User: The target is an AhpD family alkylhydroperoxidase from Ancylomarina subtilis.

Target sequence: MWEDIMERSKIYEEMEQMLGLVPSMFKSIPDASLELEWRLFKTVQLEGASLDGKQRELIGLGISAVSKCRYCIYFHTMLAKLNGATDEEIQETMHYAKASAGWSAYINGMQIDFDAFTKEIDAVCAHVREMNMQN

Starting binder, a 90-residue minibinder: VLSVDEQMEEQRRLQRELFPMVVEGLTLAQARRAYAEFQAILARAEAALAEAGGDDEETLFRRRIVRKGARFKVKILRNSVANLEEAERQ

Where is the site?

Expert: The binder's first and third helices meet a mostly helical surface, including target Lys10 to Gly20, Leu46 to Lys54, and Met78 to Gly84. Nothing here is measured: structures and binding effects all come from a model. Each trial is compared with the working design, the best so far.

User: Binder Val23 makes a backbone hydrogen bond to target Lys81, Phe61 touches target Lys10, Arg62 salt-bridges target Glu13, and Gly69 grazes target Gln17 and Met18. Do Val23Leu, Phe61Tyr, Arg62Asp and Gly69Ser together reduce binding?

Expert: Yes, predicted binding falls sharply, and no reliable pose emerges. Aspartate may repel target Glu13, though no substitution is isolated.

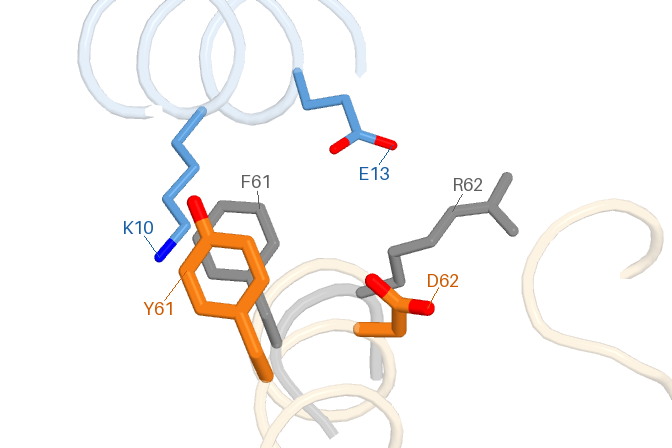
Phe61Tyr and Arg62Asp overlaid on the earlier pose near target Lys10 and Glu13, with old side chains gray, new ones orange and target residues blue. Only one of the repeated predictions is pictured each time, with dashes for its possible hydrogen bonds; a bond that most other predictions lack is treated as absent in the text.

User: True or false: Val23Arg alone, at that backbone contact with target Lys81, boosts affinity.

Expert: True, predicted affinity rises, making this the working design. Arginine only brushes target Tyr74, Met78 and Lys81, so contacts don't explain the gain.

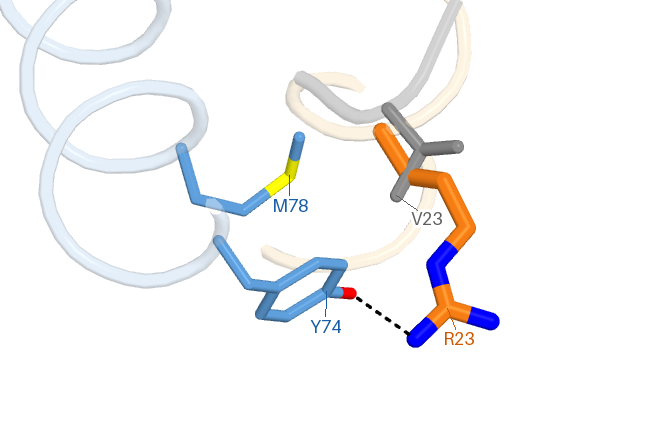
Val23Arg with target Tyr74 and Met78.

User: Binder Met8 rests on target Gln17, and Ile76 on target Leu82 and Asn83. How does binding shift with Met8Val and Ile76Met?

Expert: It shifts downward in the model. Valine hardly reaches target Gln17, methionine keeps only target Leu82, and binder Gln11 loses its hydrogen bond. Looser packing at either position could be responsible.

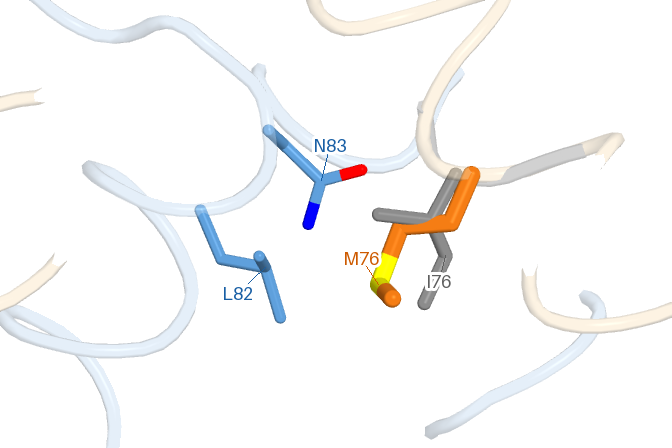
Ile76Met with target Leu82 and Asn83.

User: Binder Asn83 contacts target Lys54 and Gly84 and hydrogen-bonds to the backbone of target Asn83. Does Asn83Met reduce binding?

Expert: Yes, the predicted loss is large. Methionine keeps the packing but loses the hydrogen bond, and binder Asn79 lets go of target Asp52 and Asn83. The amide probably supports a polar network.

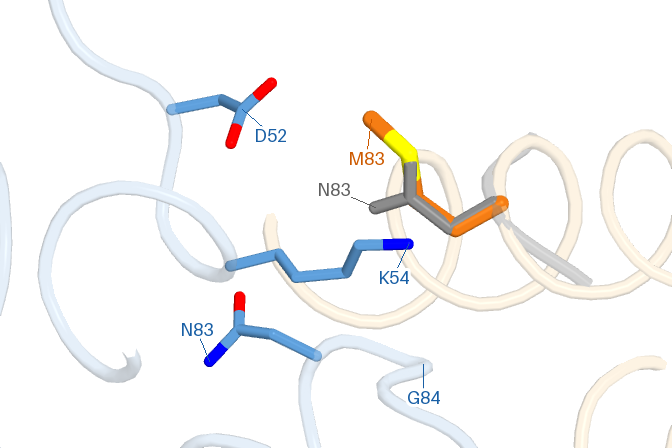
Asn83Met with target Asp52, Lys54, Asn83 and Gly84.

User: Binder Leu84 lies against target Gly84. True or false: Leu84Gln boosts affinity.

Expert: False; predicted affinity stays about level, so the working design stands. Glutamine only skims target Gly84, suggesting that close hydrophobic packing here is dispensable.

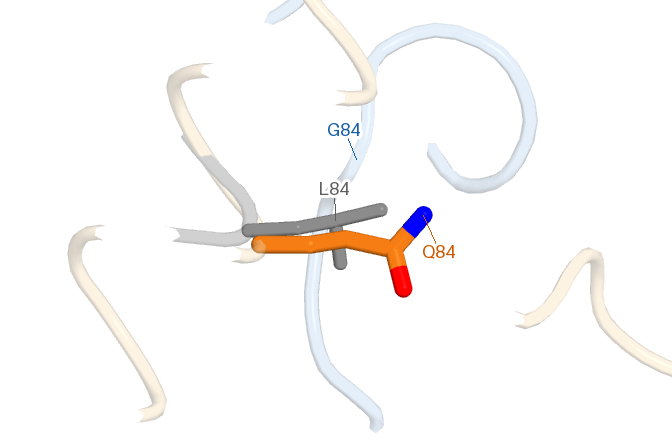
Leu84Gln with target Gly84.

User: Binder Phe19 grazes target Leu19, while Ile65 covers target Glu13, Glu14 and Gln17. What happens with Phe19Asp and Ile65Leu?

Expert: Predicted binding hardly shifts, and neither is kept. Aspartate makes no lasting contact, while leucine covers the same residues, apparently a conservative exchange.

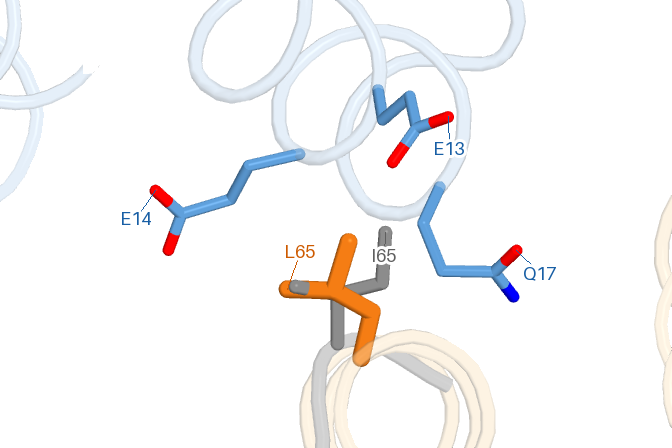
Ile65Leu with target Glu13, Glu14 and Gln17.

User: Binder Lys75 hydrogen-bonds to the backbone of target Glu47, and Leu84 touches target Gly84. Do Lys75His and Leu84Val reduce binding?

Expert: Yes, steeply, the model says. Valine still meets target Gly84, but histidine loses the hydrogen bond. Lysine's reach may matter, though valine, a poorer helix former, could contribute.

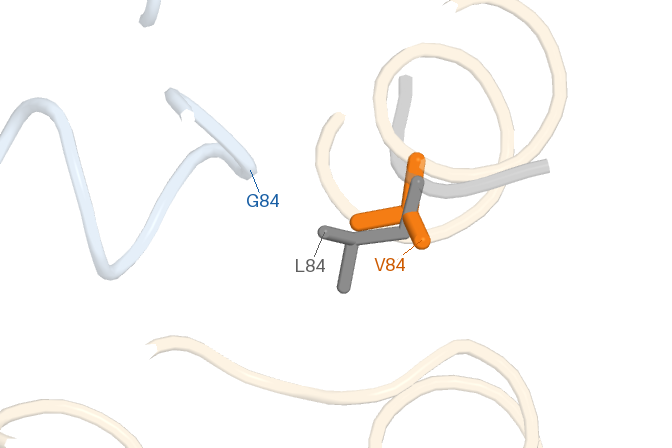
Leu84Val with target Gly84.

User: Binder Ile65 spans target Glu13, Glu14 and Gln17, the last also brushed by binder Val66. True or false: Ile65Thr with Val66His boosts affinity.

Expert: False; computed affinity is about the same, and neither is kept. Threonine loses target Glu13 while histidine hydrogen-bonds to target Gln17, perhaps an even trade.

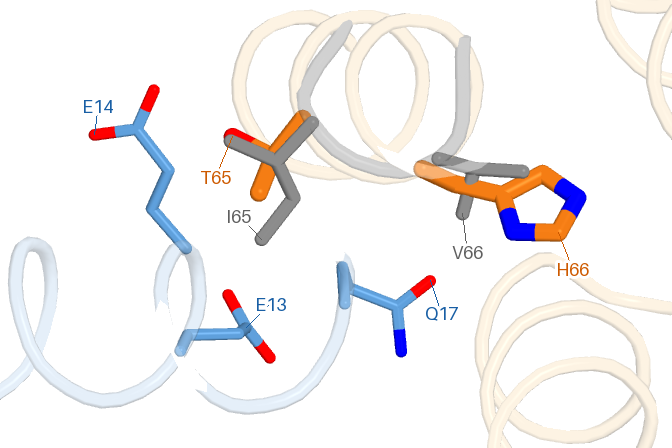
Ile65Thr and Val66His with target Glu13, Glu14 and Gln17.

User: Binder Ser80 hydrogen-bonds to the backbone of target Leu82 and touches target Asn83. How does Ser80Asp shift binding?

Expert: Far downward in the prediction, with no dependable pose. A larger, negative side chain probably fits badly beside the target's backbone oxygens.

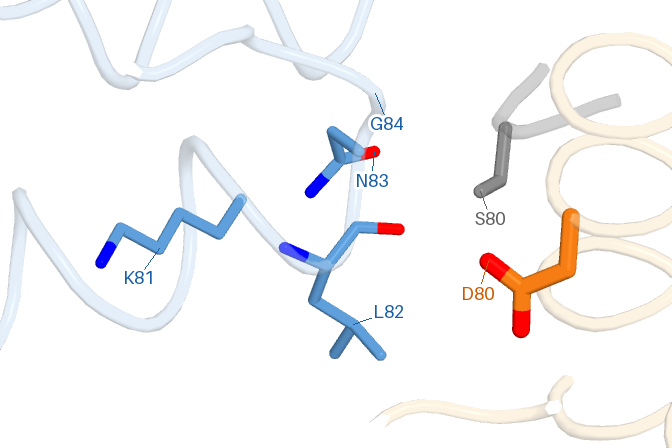
Ser80Asp with target Lys81, Leu82, Asn83 and Gly84.

User: Binder Val22 sits against target Lys81 and Leu82, and Ile65 against target Glu13, Glu14 and Gln17. Do Val22Phe and Ile65Gln reduce binding?

Expert: Yes, predicted binding drops greatly. Phenylalanine loses target Lys81, and glutamine loses target Glu13. Threonine lost that same contact without an overall penalty, so the bulky ring is a suspect, though unproven.

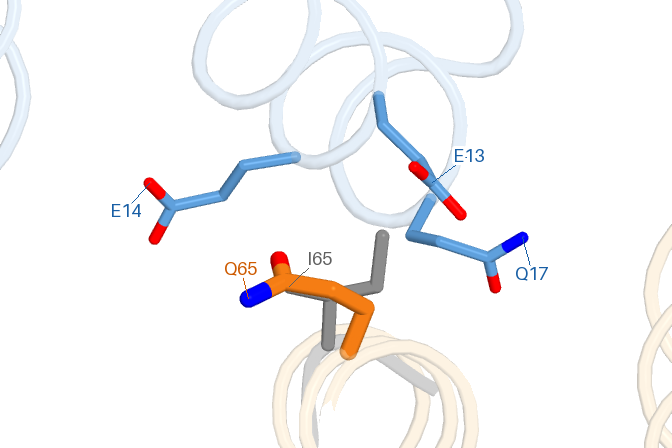
Ile65Gln with target Glu13, Glu14 and Gln17.

User: Binder Phe72 contacts target Met18 and Leu46. True or false: Phe72Leu boosts affinity.

Expert: False; modelled affinity stays about level, so the working design is unchanged. Leucine reaches both partners, suggesting this hydrophobic patch needs no aromatic ring.

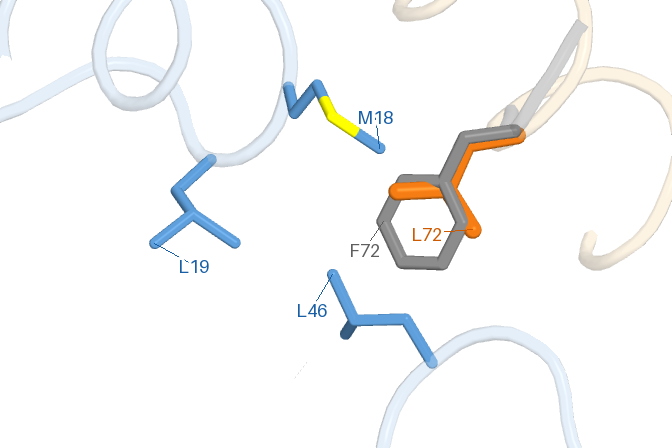
Phe72Leu with target Met18, Leu19 and Leu46.

User: Binder Gln11 hydrogen-bonds to target Gln17, Gln15 touches target Gly20, Phe19 grazes target Leu19, and Phe72 covers target Met18 and Leu46. What about Gln11Glu, Gln15Glu, Phe19Glu and Phe72Val?

Expert: Predicted binding shifts far downward. Binder Glu11 keeps the hydrogen bond, but Glu15 and Glu19 make little or no contact, and valine loses target Leu46. Valine may be too short, or the added charge unwelcome near target Glu16.

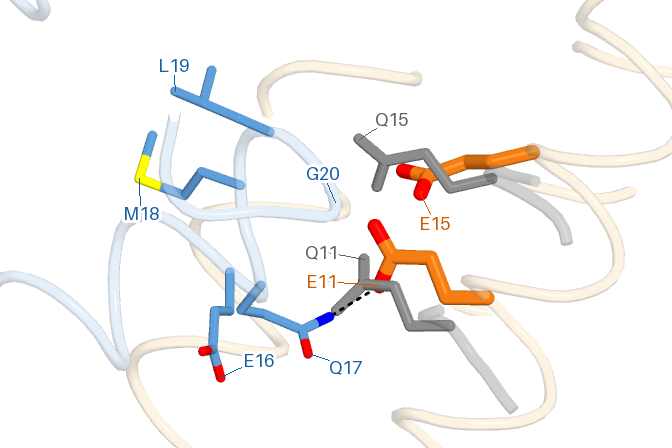
Gln15Glu and Gln11Glu with target Glu16 through Gly20.

User: Binder Met8 rests on target Gln17, Arg23 brushes target Tyr74, Met78 and Lys81, and Val66 and Gly69 graze target Gln17. Do Met8Leu, Arg23Val, Val66Ala and Gly69Ala reduce binding?

Expert: Yes, the computed drop is large. Binder Leu8 keeps its contact, Val23 makes little, and Ala66 none, while Ala69 presses on target Gln17 and Met18. Undoing the helpful arginine probably costs something, and the added methyl at 69 may crowd the helices.

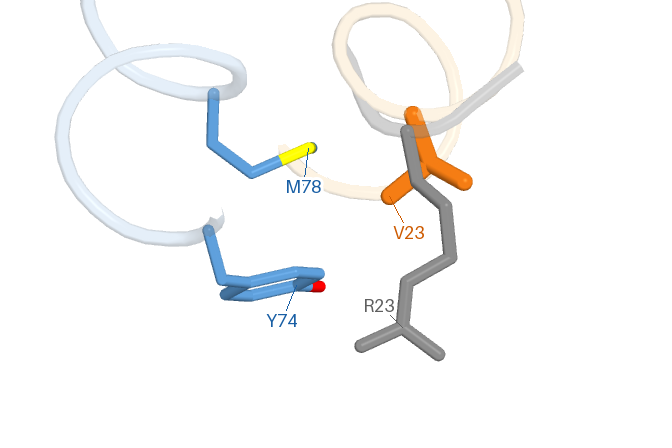
Arg23Val with target Tyr74 and Met78.

User: Binder Gln11 and Lys73 hydrogen-bond to target Gln17, Phe72 covers target Met18 and Leu46, and Ser80 bonds to target Leu82. True or false: Gln11Asn, Phe72Leu, Lys73His and Ser80Ala boost affinity.

Expert: True, predicted affinity goes up, and all enter the working design. Asparagine bonds to both side chain and backbone of target Gln17, and binder Gln15 gains backbone partners in target Gln17 and Gly20. Leucine keeps its packing, histidine grazes target Met18, and alanine touches target Asn83. The new hydrogen bonds may outweigh those lost, but credit can't be assigned.

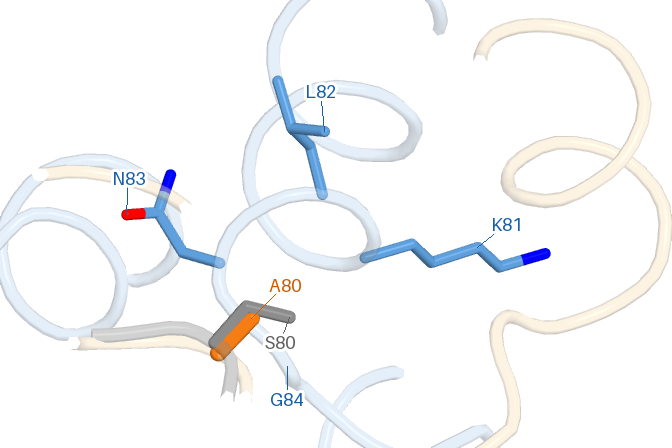
Ser80Ala with target Lys81, Leu82, Asn83 and Gly84.

User: Binder Met8 and Asn11 engage target Gln17, Arg23 brushes target Tyr74, Met78 and Lys81, and Arg62 pairs with target Glu13. How does binding shift with Met8Leu, Asn11Glu, Arg23Val and Arg62Lys?

Expert: Sharply downward in the model, leaving no trustworthy pose. Glutamate cannot donate hydrogen bonds as asparagine does, and the helpful Arg23 is gone; either might contribute.

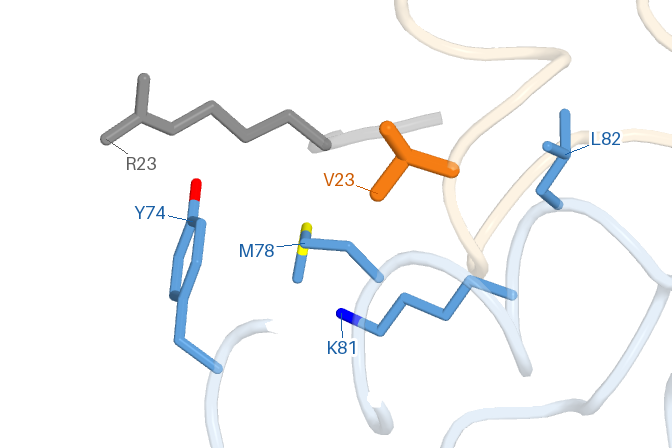
Arg23Val overlaid on the earlier pose, with target Tyr74, Met78, Lys81 and Leu82.

User: Binder Val22 sits against target Lys81 and Leu82. Does Val22Glu reduce binding?

Expert: Yes, predicted binding is much weaker. Glutamate keeps only target Leu82, forming no salt bridge with target Lys81. Together with the phenylalanine variant, this suggests a spot for something compact and nonpolar.

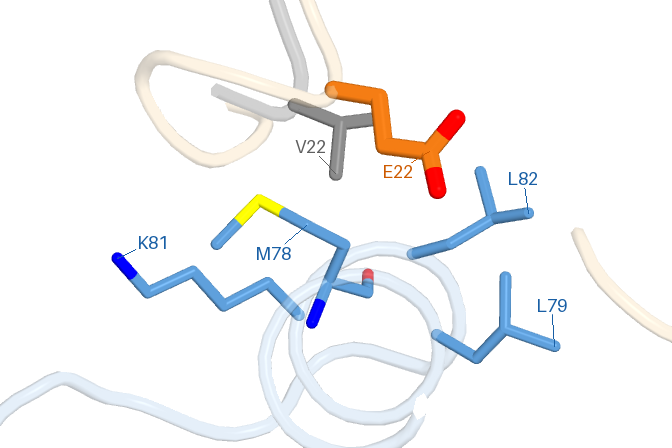
Val22Glu with target Met78, Leu79, Lys81 and Leu82.

User: Binder Gln15 hydrogen-bonds to the backbone of target Gln17 and Gly20, and Leu72 covers target Met18 and Leu46. True or false: Gln15Ile with Leu72Phe boosts affinity.

Expert: False; expected affinity stays about level, and the pair is set aside. Isoleucine lies against target Leu19 and Gly20, perhaps replacing hydrogen bonds with comparable packing. Phenylalanine keeps leucine's partners.

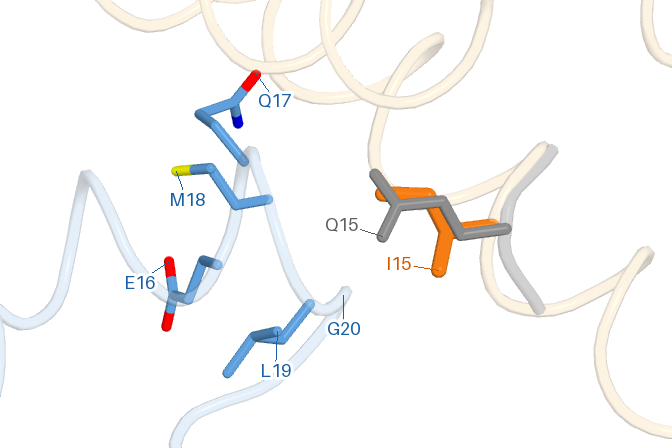
Gln15Ile with target Glu16 through Gly20.

User: Binder Gln15 still has those hydrogen bonds, and Arg63 has no lasting target contact. How does Gln15Ile with Arg63Lys shift binding?

Expert: Upward in the prediction, so both join the working design. Isoleucine again meets target Leu19 and Gly20, while binder Arg16 gains contact with target Gly20, and binder Leu26 with target Leu82. Lysine stays off the interface. Broader packing may help, but neither substitution is isolated.

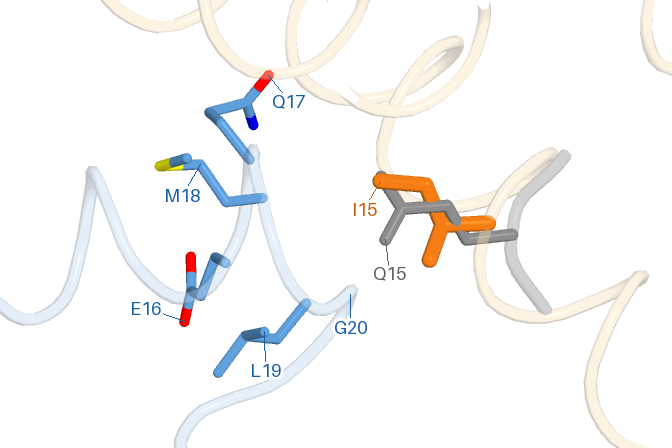
Gln15Ile with target Glu16 through Gly20.

User: Which design is best overall?

Expert: That last one, with a confidently modelled interface and far better predicted binding than the start. It carries Gln11Asn, Gln15Ile, Val23Arg, Arg63Lys, Phe72Leu, Lys73His and Ser80Ala.

Final sequence: VLSVDEQMEENRRLIRELFPMVREGLTLAQARRAYAEFQAILARAEAALAEAGGDDEETLFRKRIVRKGARLHVKILRNAVANLEEAERQ

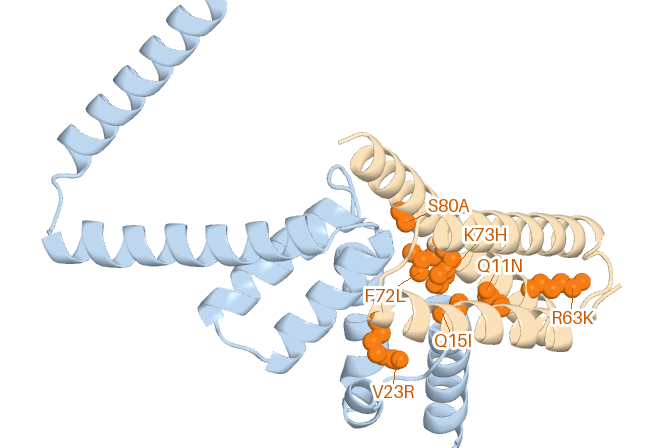
The final complex, with target pale blue, binder pale orange and side chains changed from the start as orange spheres.

User: What does this target want from a binder?

Expert: The predictions favor nonpolar packing framed by hydrogen bonds. On the binder, that means compact Val22 against target Met78, Lys81 and Leu82, leucine or phenylalanine at 72 against target Met18 and Leu46, and Ile15, Ile65 and Ile76 filling out the surface. Binder Asn11 bonds to target Gln17, Lys75 to target Glu47, and Asn79 and Asn83 to target Asn83. Binder Arg12, Arg62 and Lys68 pair with target Glu16, Glu13 and Glu14, respectively. Arginine is favored at binder position 23, and alanine or serine at 80.

The clearest things to avoid are acids at binder positions 22 and 80 and methionine at 83. Bulk at 22, anything larger than glycine at 69, valine at 72, histidine at 75 and aspartate at 62 are also suspect, though seen only in combinations.